# Reshaping a minibinder for a GCN5-related N-acetyltransferase

The target is a GCN5-related N-acetyltransferase from Desulforamulus.

Target sequence: MIIRRALQKESLQLSALALRSKKFWGYNNDFIERCCQELVLSPEYIATSQVYVLKNEQIWGFYGMSGKDSEASLDYLFIEPSKINHGYGRSLWLHAVKKATELGFNSILIDSDPNAKGFYLAMGAKQIGEVSSGSIPGRLLPLFCYTIDRFTV

Starting binder sequence: MFLSRRARRFEFSPEERRAFLSLFEEVLEEGGFSLTDEQEEEFESPEGFLKFLLPFIRLLADRRQ

Predicted structure:
């Protein structure tokens, strides 16, 4: 099992994984159709952002992270539904934190799916508020912040 | 159980839509299909992009299950 940078040609495959994950968490097709543009990764996003896959024989999960100024944004973190509860989400998260640290970010912001709040709390992120969903009018998403501590004496 | 989404990409640029079209055509060609000229033109518009690409990604997602 390895974590490696995603390839631009994997855009459709990763987008399909994201949709499977949303569907697994109980979102119906109408809801998913409304937010599909936000779930779909373009080849250009893969080329210009930090997108990494966790792969064995197949891709079992991935994350996508971008950044502005001193704050990273964790845009995607998805695990193949048949591979959840094997620690792969934590492995991808720790890799993302290491990348954000190496790139000089001070924090990681996450607009969390409500079903993922327990995961981000367990990873040491703190909920700092709520943000509006871009796709679903009136929907609020938990906003998490993970502070990166890179200073040593 | 792990989902993260930051709401920031509601529209794809013309360049991004072309990149998606190229990938989509590659997959279709492997299955022995191709888009007509009309379908290619429609795909390049924002409305046509959603009409063709999103149902195809949904099909791929369902087939994997």
């Amino acid at each position: 099992m390895i974590i490696r940078r995603a390839l631009q040609k994997e855009s459709l495959q990763l987008s399909a994984l994201a949709l499977r994950s949303k569907k697994f968490w109980g979102y119906n097709n109408d809801f998913i159709e409304r937010c599909c543009q936000e779930l779909v990764l373009s080849p250009e996003y893969i080329a210009t952002s930090q997108v990494y896959v966790l792969k064995n024989e197949q891709i079992w999960g991935f994350y996508g992270m971008s950044g502005k100024d001193s704050e990273a944004s964790l845009d995607y973190l998805f695990i193949e539904p048949s591979k959840i509860n094997h620690g792969y989400g934590r492995s991808l998260w720790l890799h993302a934190v290491k990348k954000a640290t190496e790139l000089g970010f001070n924090s990681i912001l996450i607009d969390s799916d409500p079903n993922a709040k327990g995961f981000y709390l367990a990873m040491g992120a703190k909920q700092i508020g709520e943000v509006s969903s871009g796709s679903i009018p009136g929907r609020l998403l938990p906003l998490f912040c993970y502070t990166i501590d890179r200073f040593t004496v | 159980m792990f989902l993260s989404r930051r709401a920031r990409r509601f529209e794809f640029s013309p360049e991004e839509r072309r990149a998606f079209l190229s990938l989509f055509e590659e997959v279709l060609e492997e299955g022995g299909f191709s888009l007509t000229d009309e379908q290619e033109e429609e795909f390049e518009s924002p409305e046509g992009f959603l009409k063709f690409l999103l149902p195809f990604i949904r099909l791929l997602a369902d087939r994997r299950q």

All structures and binding changes here are predicted by a computational model, and none is measured.

## Helix 1, helix 3 and the N-terminal loop

Predicted affinity for the target after the binder replacements L23Q and R58F is reduced. Helix 1 trades a hydrophobic side chain for an amide, and helix 3 trades a positive charge for an aromatic ring. Neither this mutant nor the starting binder can be placed reliably on the target, so contacts offer no explanation. The start remains the template, the best design so far, on which each new mutant is built.

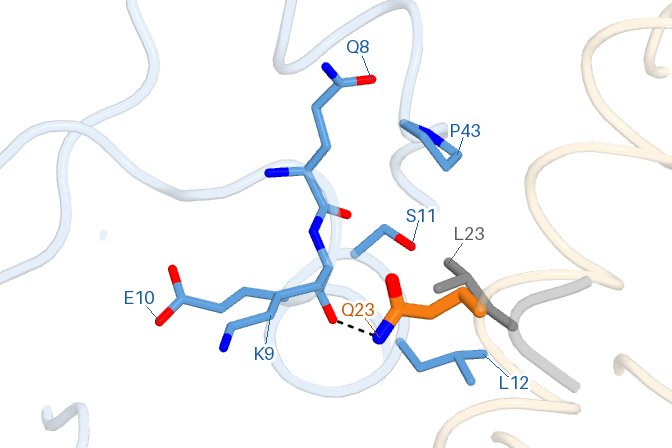
Binder L23Q near target K9, S11 and L12, with the old side chain gray, the new one orange and target residues blue. Each close-up shows one of several predicted models, with close polar atoms joined by dashes; a bond that most other predictions lack is treated as absent in the text.

If M1Q, R6D, F12H and A61Y are made, predicted binding is compromised. The N-terminal loop becomes more polar and has one charge reversed, while helix 3 gains a bulky ring. The binding mode is still uncertain, and all four are dropped.

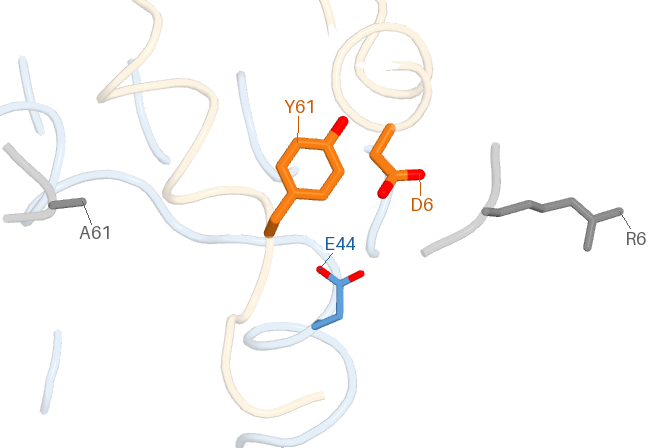
A61Y and R6D with target E44, the old binder laid onto the new pose.

For A19M with L23Q, the prediction is a roughly neutral change. Helix 1 gains a flexible hydrophobic side chain and, one turn later, a hydrogen-bonding one. The pair does not settle the binder's position, and the template stands.

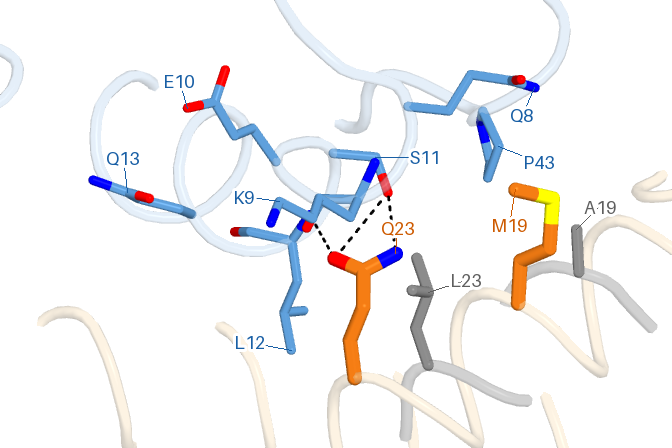
L23Q and A19M beside target Q8, K9, S11, L12 and P43.

Modelled affinity after R9Y and A19M is reduced. The helix 1 methionine now comes with a tyrosine that removes a positive charge from the loop. With no dependable complex to inspect, the cause stays open, and neither is kept.

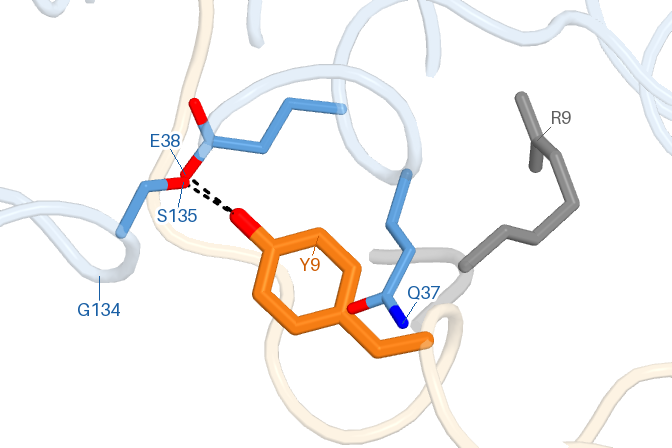
R9Y near target Q37, E38 and G134, with the old binder overlaid on the new pose.

With F20Y, F56H, L60F and A61L, binding is expected to suffer. Helix 1 gains a hydroxyl, while helix 3 gets a more polar ring at 56 and more bulk at 60 and 61. Crowding is conceivable, but the placement is too uncertain to show it. The template is unchanged.

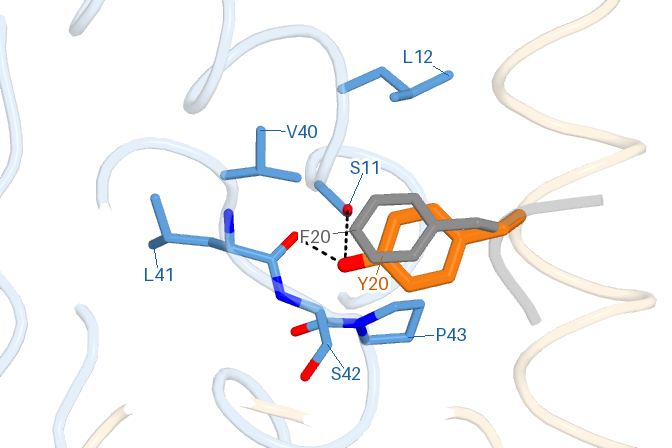
F20Y among target S11, L12, V40, S42 and P43.

R5K, F20Q and L60Y add up to a predicted setback. The loop keeps its charge, helix 1 loses an aromatic ring and helix 3 gains one. This mutant also lacks a well-defined binding mode and is discarded.

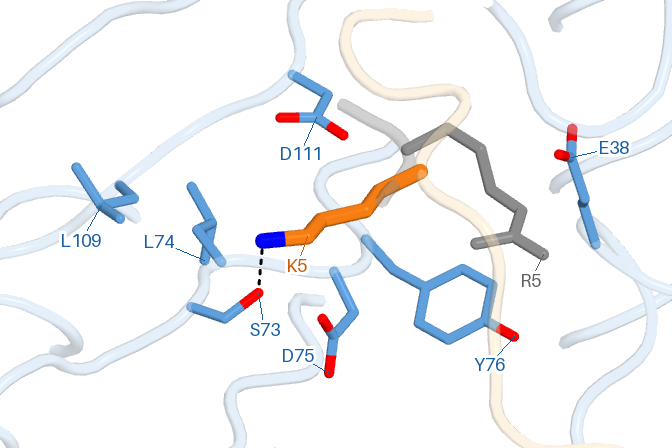
R5K near target E38, D75, Y76 and D111.

## The loop and the C-terminal end

Computed affinity after F10R and R58F is about the same. In effect, a phenylalanine and an arginine swap places between the loop and helix 3, preserving net charge. No trustworthy contacts emerge, and the template stays.

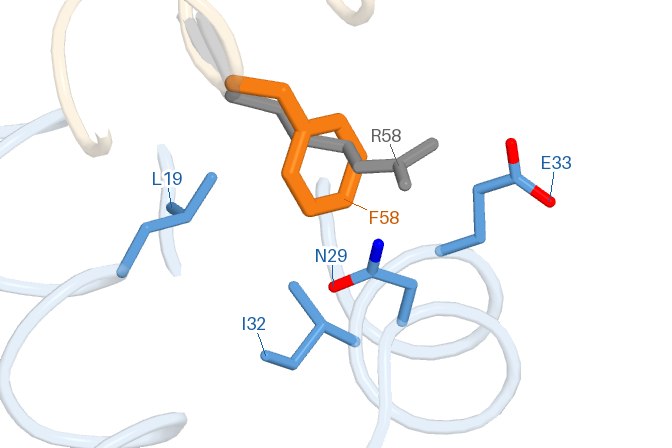
R58F beside target L19, N29, I32 and E33.

If L3A, R8K, D62E and Q65D are made, predicted binding is essentially untouched. R8K in the loop and D62E in helix 3 conserve charge, while the others trim a loop side chain and add an acid at the C-terminus. The placement remains unresolved, and none is adopted.

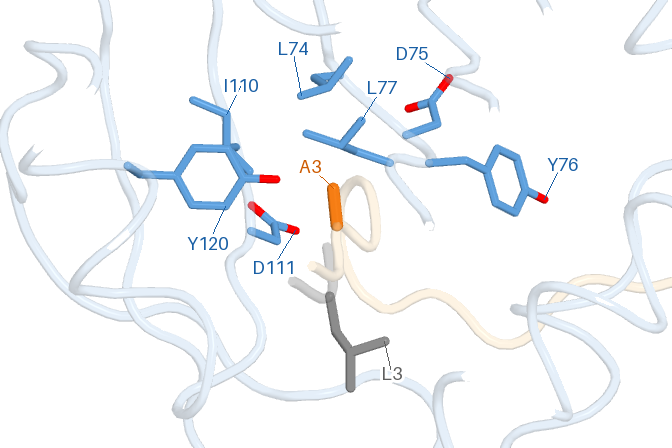
L3A near target L74, D75, L77 and Y120, with the old binder laid onto the new pose.

R5P with R58K is close to neutral in the model. Proline restricts the loop backbone and removes a charge, while lysine keeps helix 3 positive at 58. The binder still has no clear seat on the target, so the start remains the template.

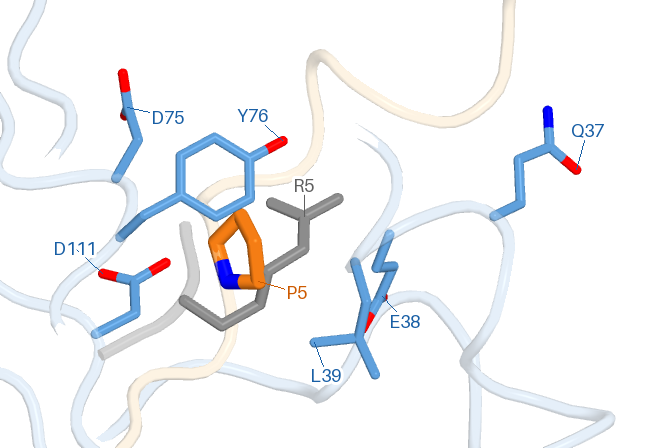
R5P near target E38, D75, Y76 and D111.

## Helix 1 and its neighbours

Predicted affinity after A19M, L23Q and L60V is greatly improved, and this mutant becomes the template. The binder now has a well-defined position. In helix 1, M19 rests on target Q8 and P43. Binder Q23 lies against target K9 and L12 and hydrogen-bonds to S11 and to the backbone of S11 and L12, which a leucine side chain cannot do. In helix 3, V60 meets target L12 and A16.

Since A19M and L23Q together are about neutral, L60V makes the difference in this background, though it may need the other two. A compact valine probably lets helix 3 sit close to the target helix. That would fit the setbacks of the mutants carrying the larger L60F and L60Y.

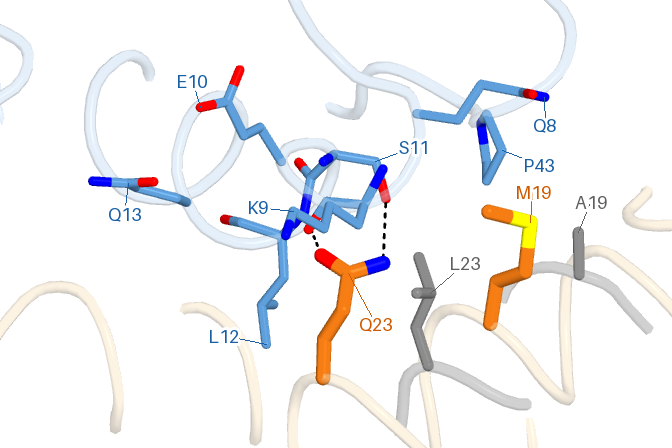
L23Q and A19M against target Q8, K9, S11, L12 and P43.

With R8N, F10R, F12Y and E16D, binding is expected to improve, and all four enter the template. Yet several contacts disappear from the loop. Binder N8 gives up the arginine's salt bridge to target D75, hydrogen bond to Y76 and packing against Y45. Binder R10 only grazes target S42, whereas phenylalanine covers Q37 and V40. Binder Y12 stays on target V40 and S42.

In helix 1, the shorter D16 still meets target P43 and the E44 backbone, but loses a hydrogen bond to S42 and lies near the negative charge of E44. The benefit may come from the loop resettling: binder S4 loses its packing on target D75, but binder F2 gains target Y27 and F78, and binder L3 gains target L74.

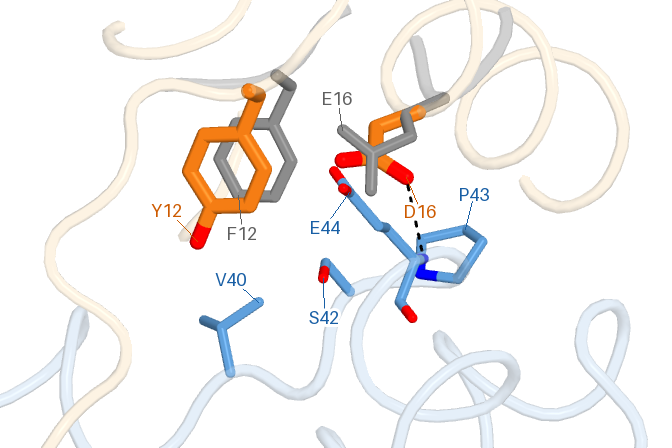
E16D and F12Y beside target V40, S42, P43 and E44.

## Along helix 3 and back to the loop

E42A with R58F is a predicted setback, and the template stands. Binder position 42, in helix 2, has no lasting target contact either way. At 58, phenylalanine reaches target L19, I32 and E33 but forfeits the arginine's hydrogen bond to the N29 backbone, which may matter more. Binder F2 also leaves target W25 and Y27, although binder R5 gains a salt bridge to target D111.

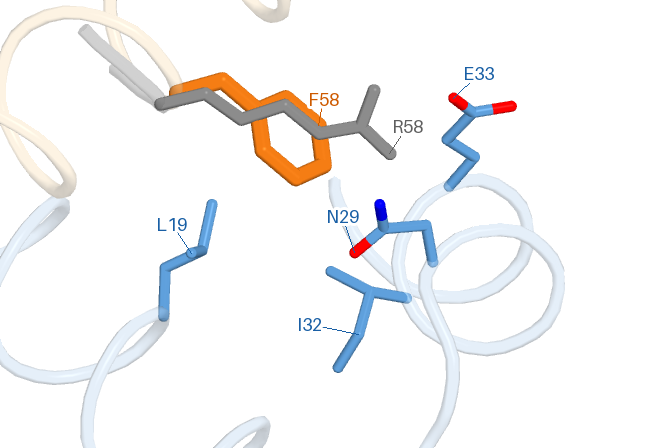
R58F with target L19, N29, I32 and E33.

Computed affinity after M1Y, S4R, I57M and R58N is reduced, so none is kept. In the loop, Y1 stays on target W25 and R4 gains a salt bridge to target E38. In helix 3, M57 exchanges target A16 for C36, and N58 hydrogen-bonds to target K23 instead of the N29 backbone. Binder Q65 picks up target R20, but binder A61 loses target A16 and binder F2 loses target W25 and Y27. A looser hold around target A16 and N29 may outweigh the gains.

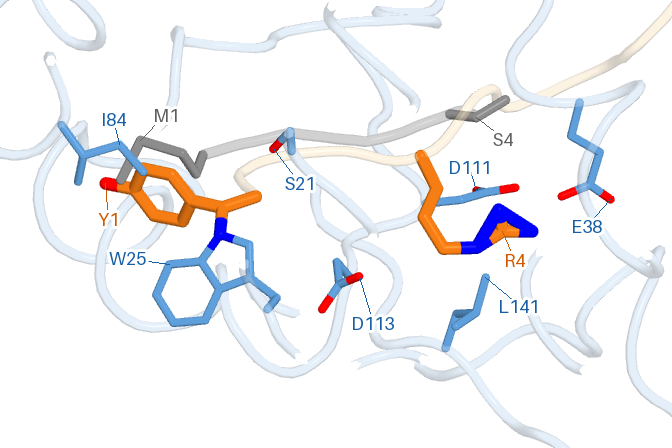
M1Y and S4R near target W25, E38 and D111, with the old binder overlaid on the new pose.

If R6T and F56A are made, modelled binding is improved, and both join the template. Loop residue R6 only brushes target S73, D75 and D111, and F56 in helix 3 leans on target L12. Neither smaller successor keeps a steady contact. Binder F2 also loses a backbone hydrogen bond to target L77, and binder I57 loses target V40. These losses do not explain the gain, but they suggest that both large side chains are dispensable.

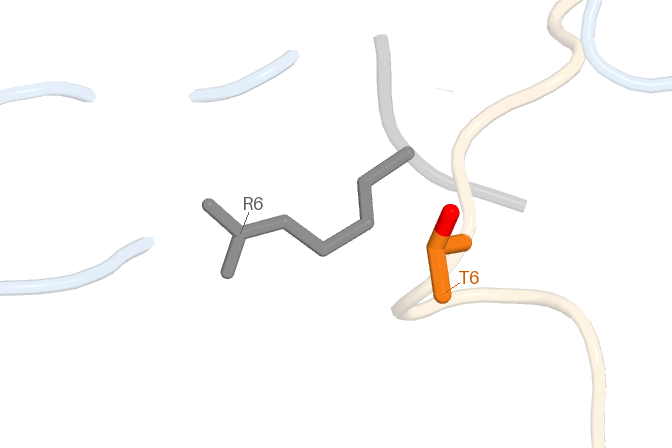
R6T, with the old binder laid onto the new pose and no target residue close enough to draw.

For L59Y with D62E, the prediction is an improvement, and the pair is carried forward. Both sit in helix 3, where position 59 makes no stable target contact before or after, and E62 drops the aspartate's faint touch on target K23. The effect is probably indirect. The binder shifts, its R10 gains a backbone hydrogen bond to target Q37, and its R64 is no longer near target R20, which should ease repulsion between the two positive charges.

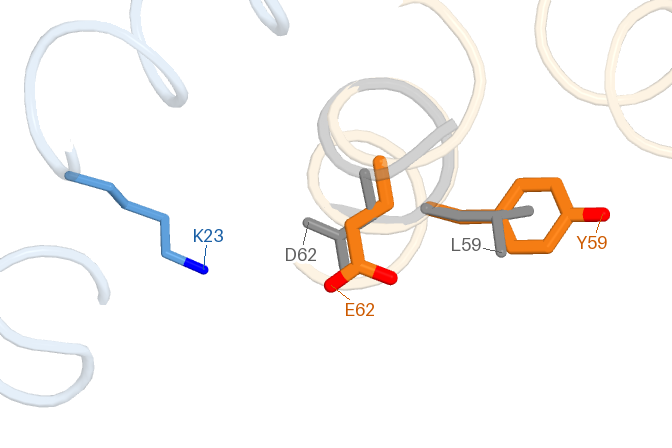
D62E and L59Y with target K23.

Expected affinity after F24I and R58F is reduced, and the template stays. In helix 1, I24 meets target L12 more fully than phenylalanine does, and binder F58 spreads over target L19, N29, I32 and E33. However, the hydrogen bonds to target N29 and Q37 disappear, as does the packing of binder A61 on target R20. The added packing apparently fails to repay those losses.

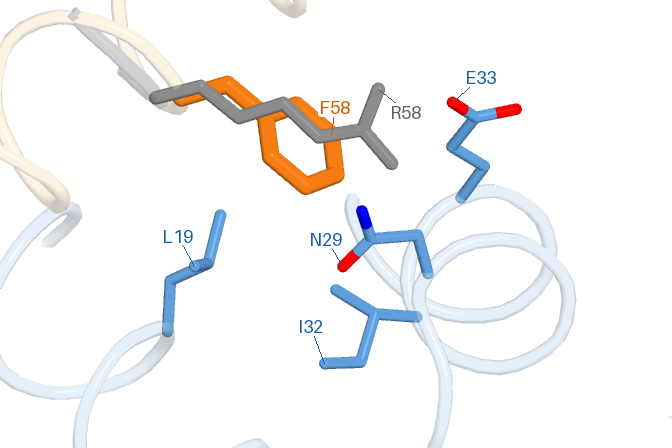
R58F among target L19, N29, I32 and E33.

## The N-terminus and the helix faces

With M1F, F20S, Q23W and L54Y, predicted binding is severely compromised, and the mutant is rejected. It no longer has a reliable position on the target. In the template, M1 touches target F78, F20 covers target S11, L12, V40, S42 and P43, and L54 meets target E33 and C36. Serine cannot fill the space of that ring, tryptophan is unlikely to reproduce the hydrogen bonds of binder Q23, and tyrosine adds bulk at 54. Any of the four could contribute.

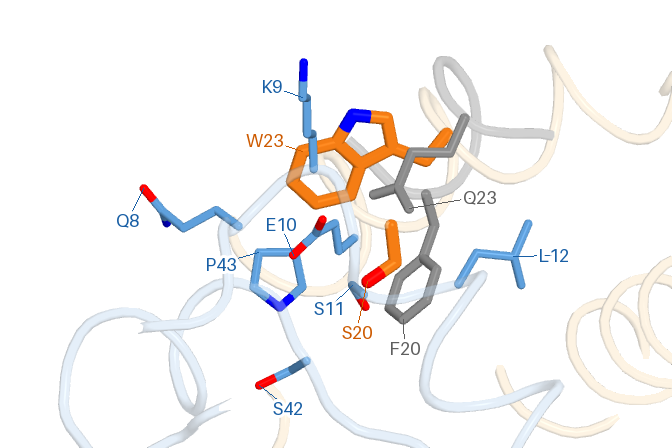
Q23W and F20S near target K9, S11, L12, S42 and P43.

F2M, L50A and I57A amount to a large predicted setback, again without a defined placement, and are dropped. In the template, F2 pairs its backbone with that of target D75, which methionine could in principle also do. In helix 3, L50 merely skims target Q37, whereas I57 sits on target S15, A16 and L19. Removing that hydrophobic support is a plausible cause, though I57A is not tested alone.

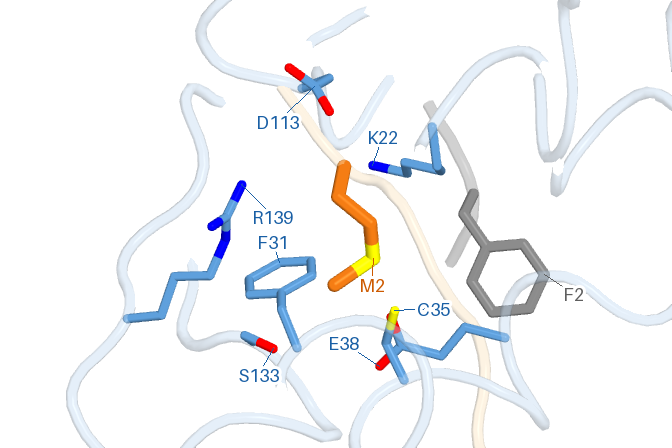
F2M near target K22, F31, C35 and E38, with the mutant laid onto the earlier design's pose.

Modelled affinity after L21T, F24I and R58F is reduced, leaving the template in place. Position 21 in helix 1 has no persistent target contact in either form. Binder I24 again meets target L12, and binder F58 trades target N29 for L19, I32 and E33. As the binder shifts, its F2 gains target F78 and its R10 loses the bond to target Q37. No mutant containing R58F improves on its template, which suggests that arginine suits this site, although R58F never appears alone.

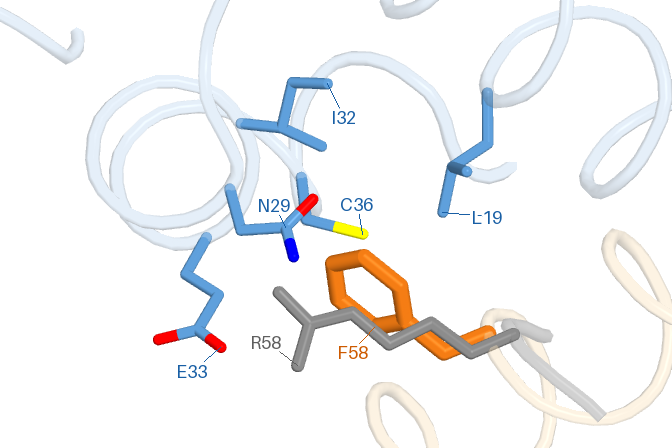
R58F beside target L19, N29, I32, E33 and C36.

## The whole interface

The best design carries R6T, R8N, F10R, F12Y, E16D, A19M, L23Q, F56A, L59Y, L60V and D62E, and is predicted to bind far better than the start.

Final sequence: MFLSRTANRREYSPEDRRMFLSQFEEVLEEGGFSLTDEQEEEFESPEGFLKFLLPAIRYVAERRQ

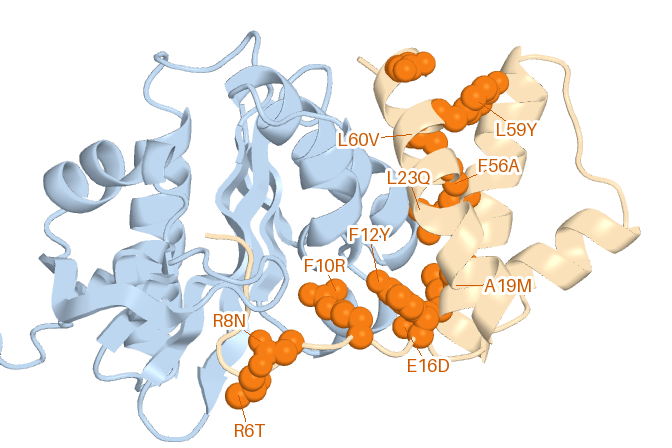
The final complex, with the target pale blue, the binder pale orange and side chains that differ from the start as orange spheres.

The predictions favor an interface carried by helices 1 and 3. On helix 1, they favor a large hydrophobic ring at 20 against target L12, V40 and P43, an amide at 23 for the backbone of target S11 and L12, and methionine at 19 over target Q8 and P43. On helix 3, they favor aliphatic side chains at 53, 54 and 57, compact ones at 60 and 61 facing target A16, and arginine at 58 to reach the target N29 backbone. Valine at 60 has the most direct support, while the rest is inferred from contacts and grouped replacements.

The binder's loop extends the site, with F2 backbone-paired to target D75, R5 salt-bridged to target D111, R10 hydrogen-bonded to target Q37 and Y76, and Y12 on target V40 and S42.

The predictions argue against aromatic bulk at binder positions 58, 60 and 61, against shrinking 20 or 57, and against giving up backbone hydrogen bonds for extra packing.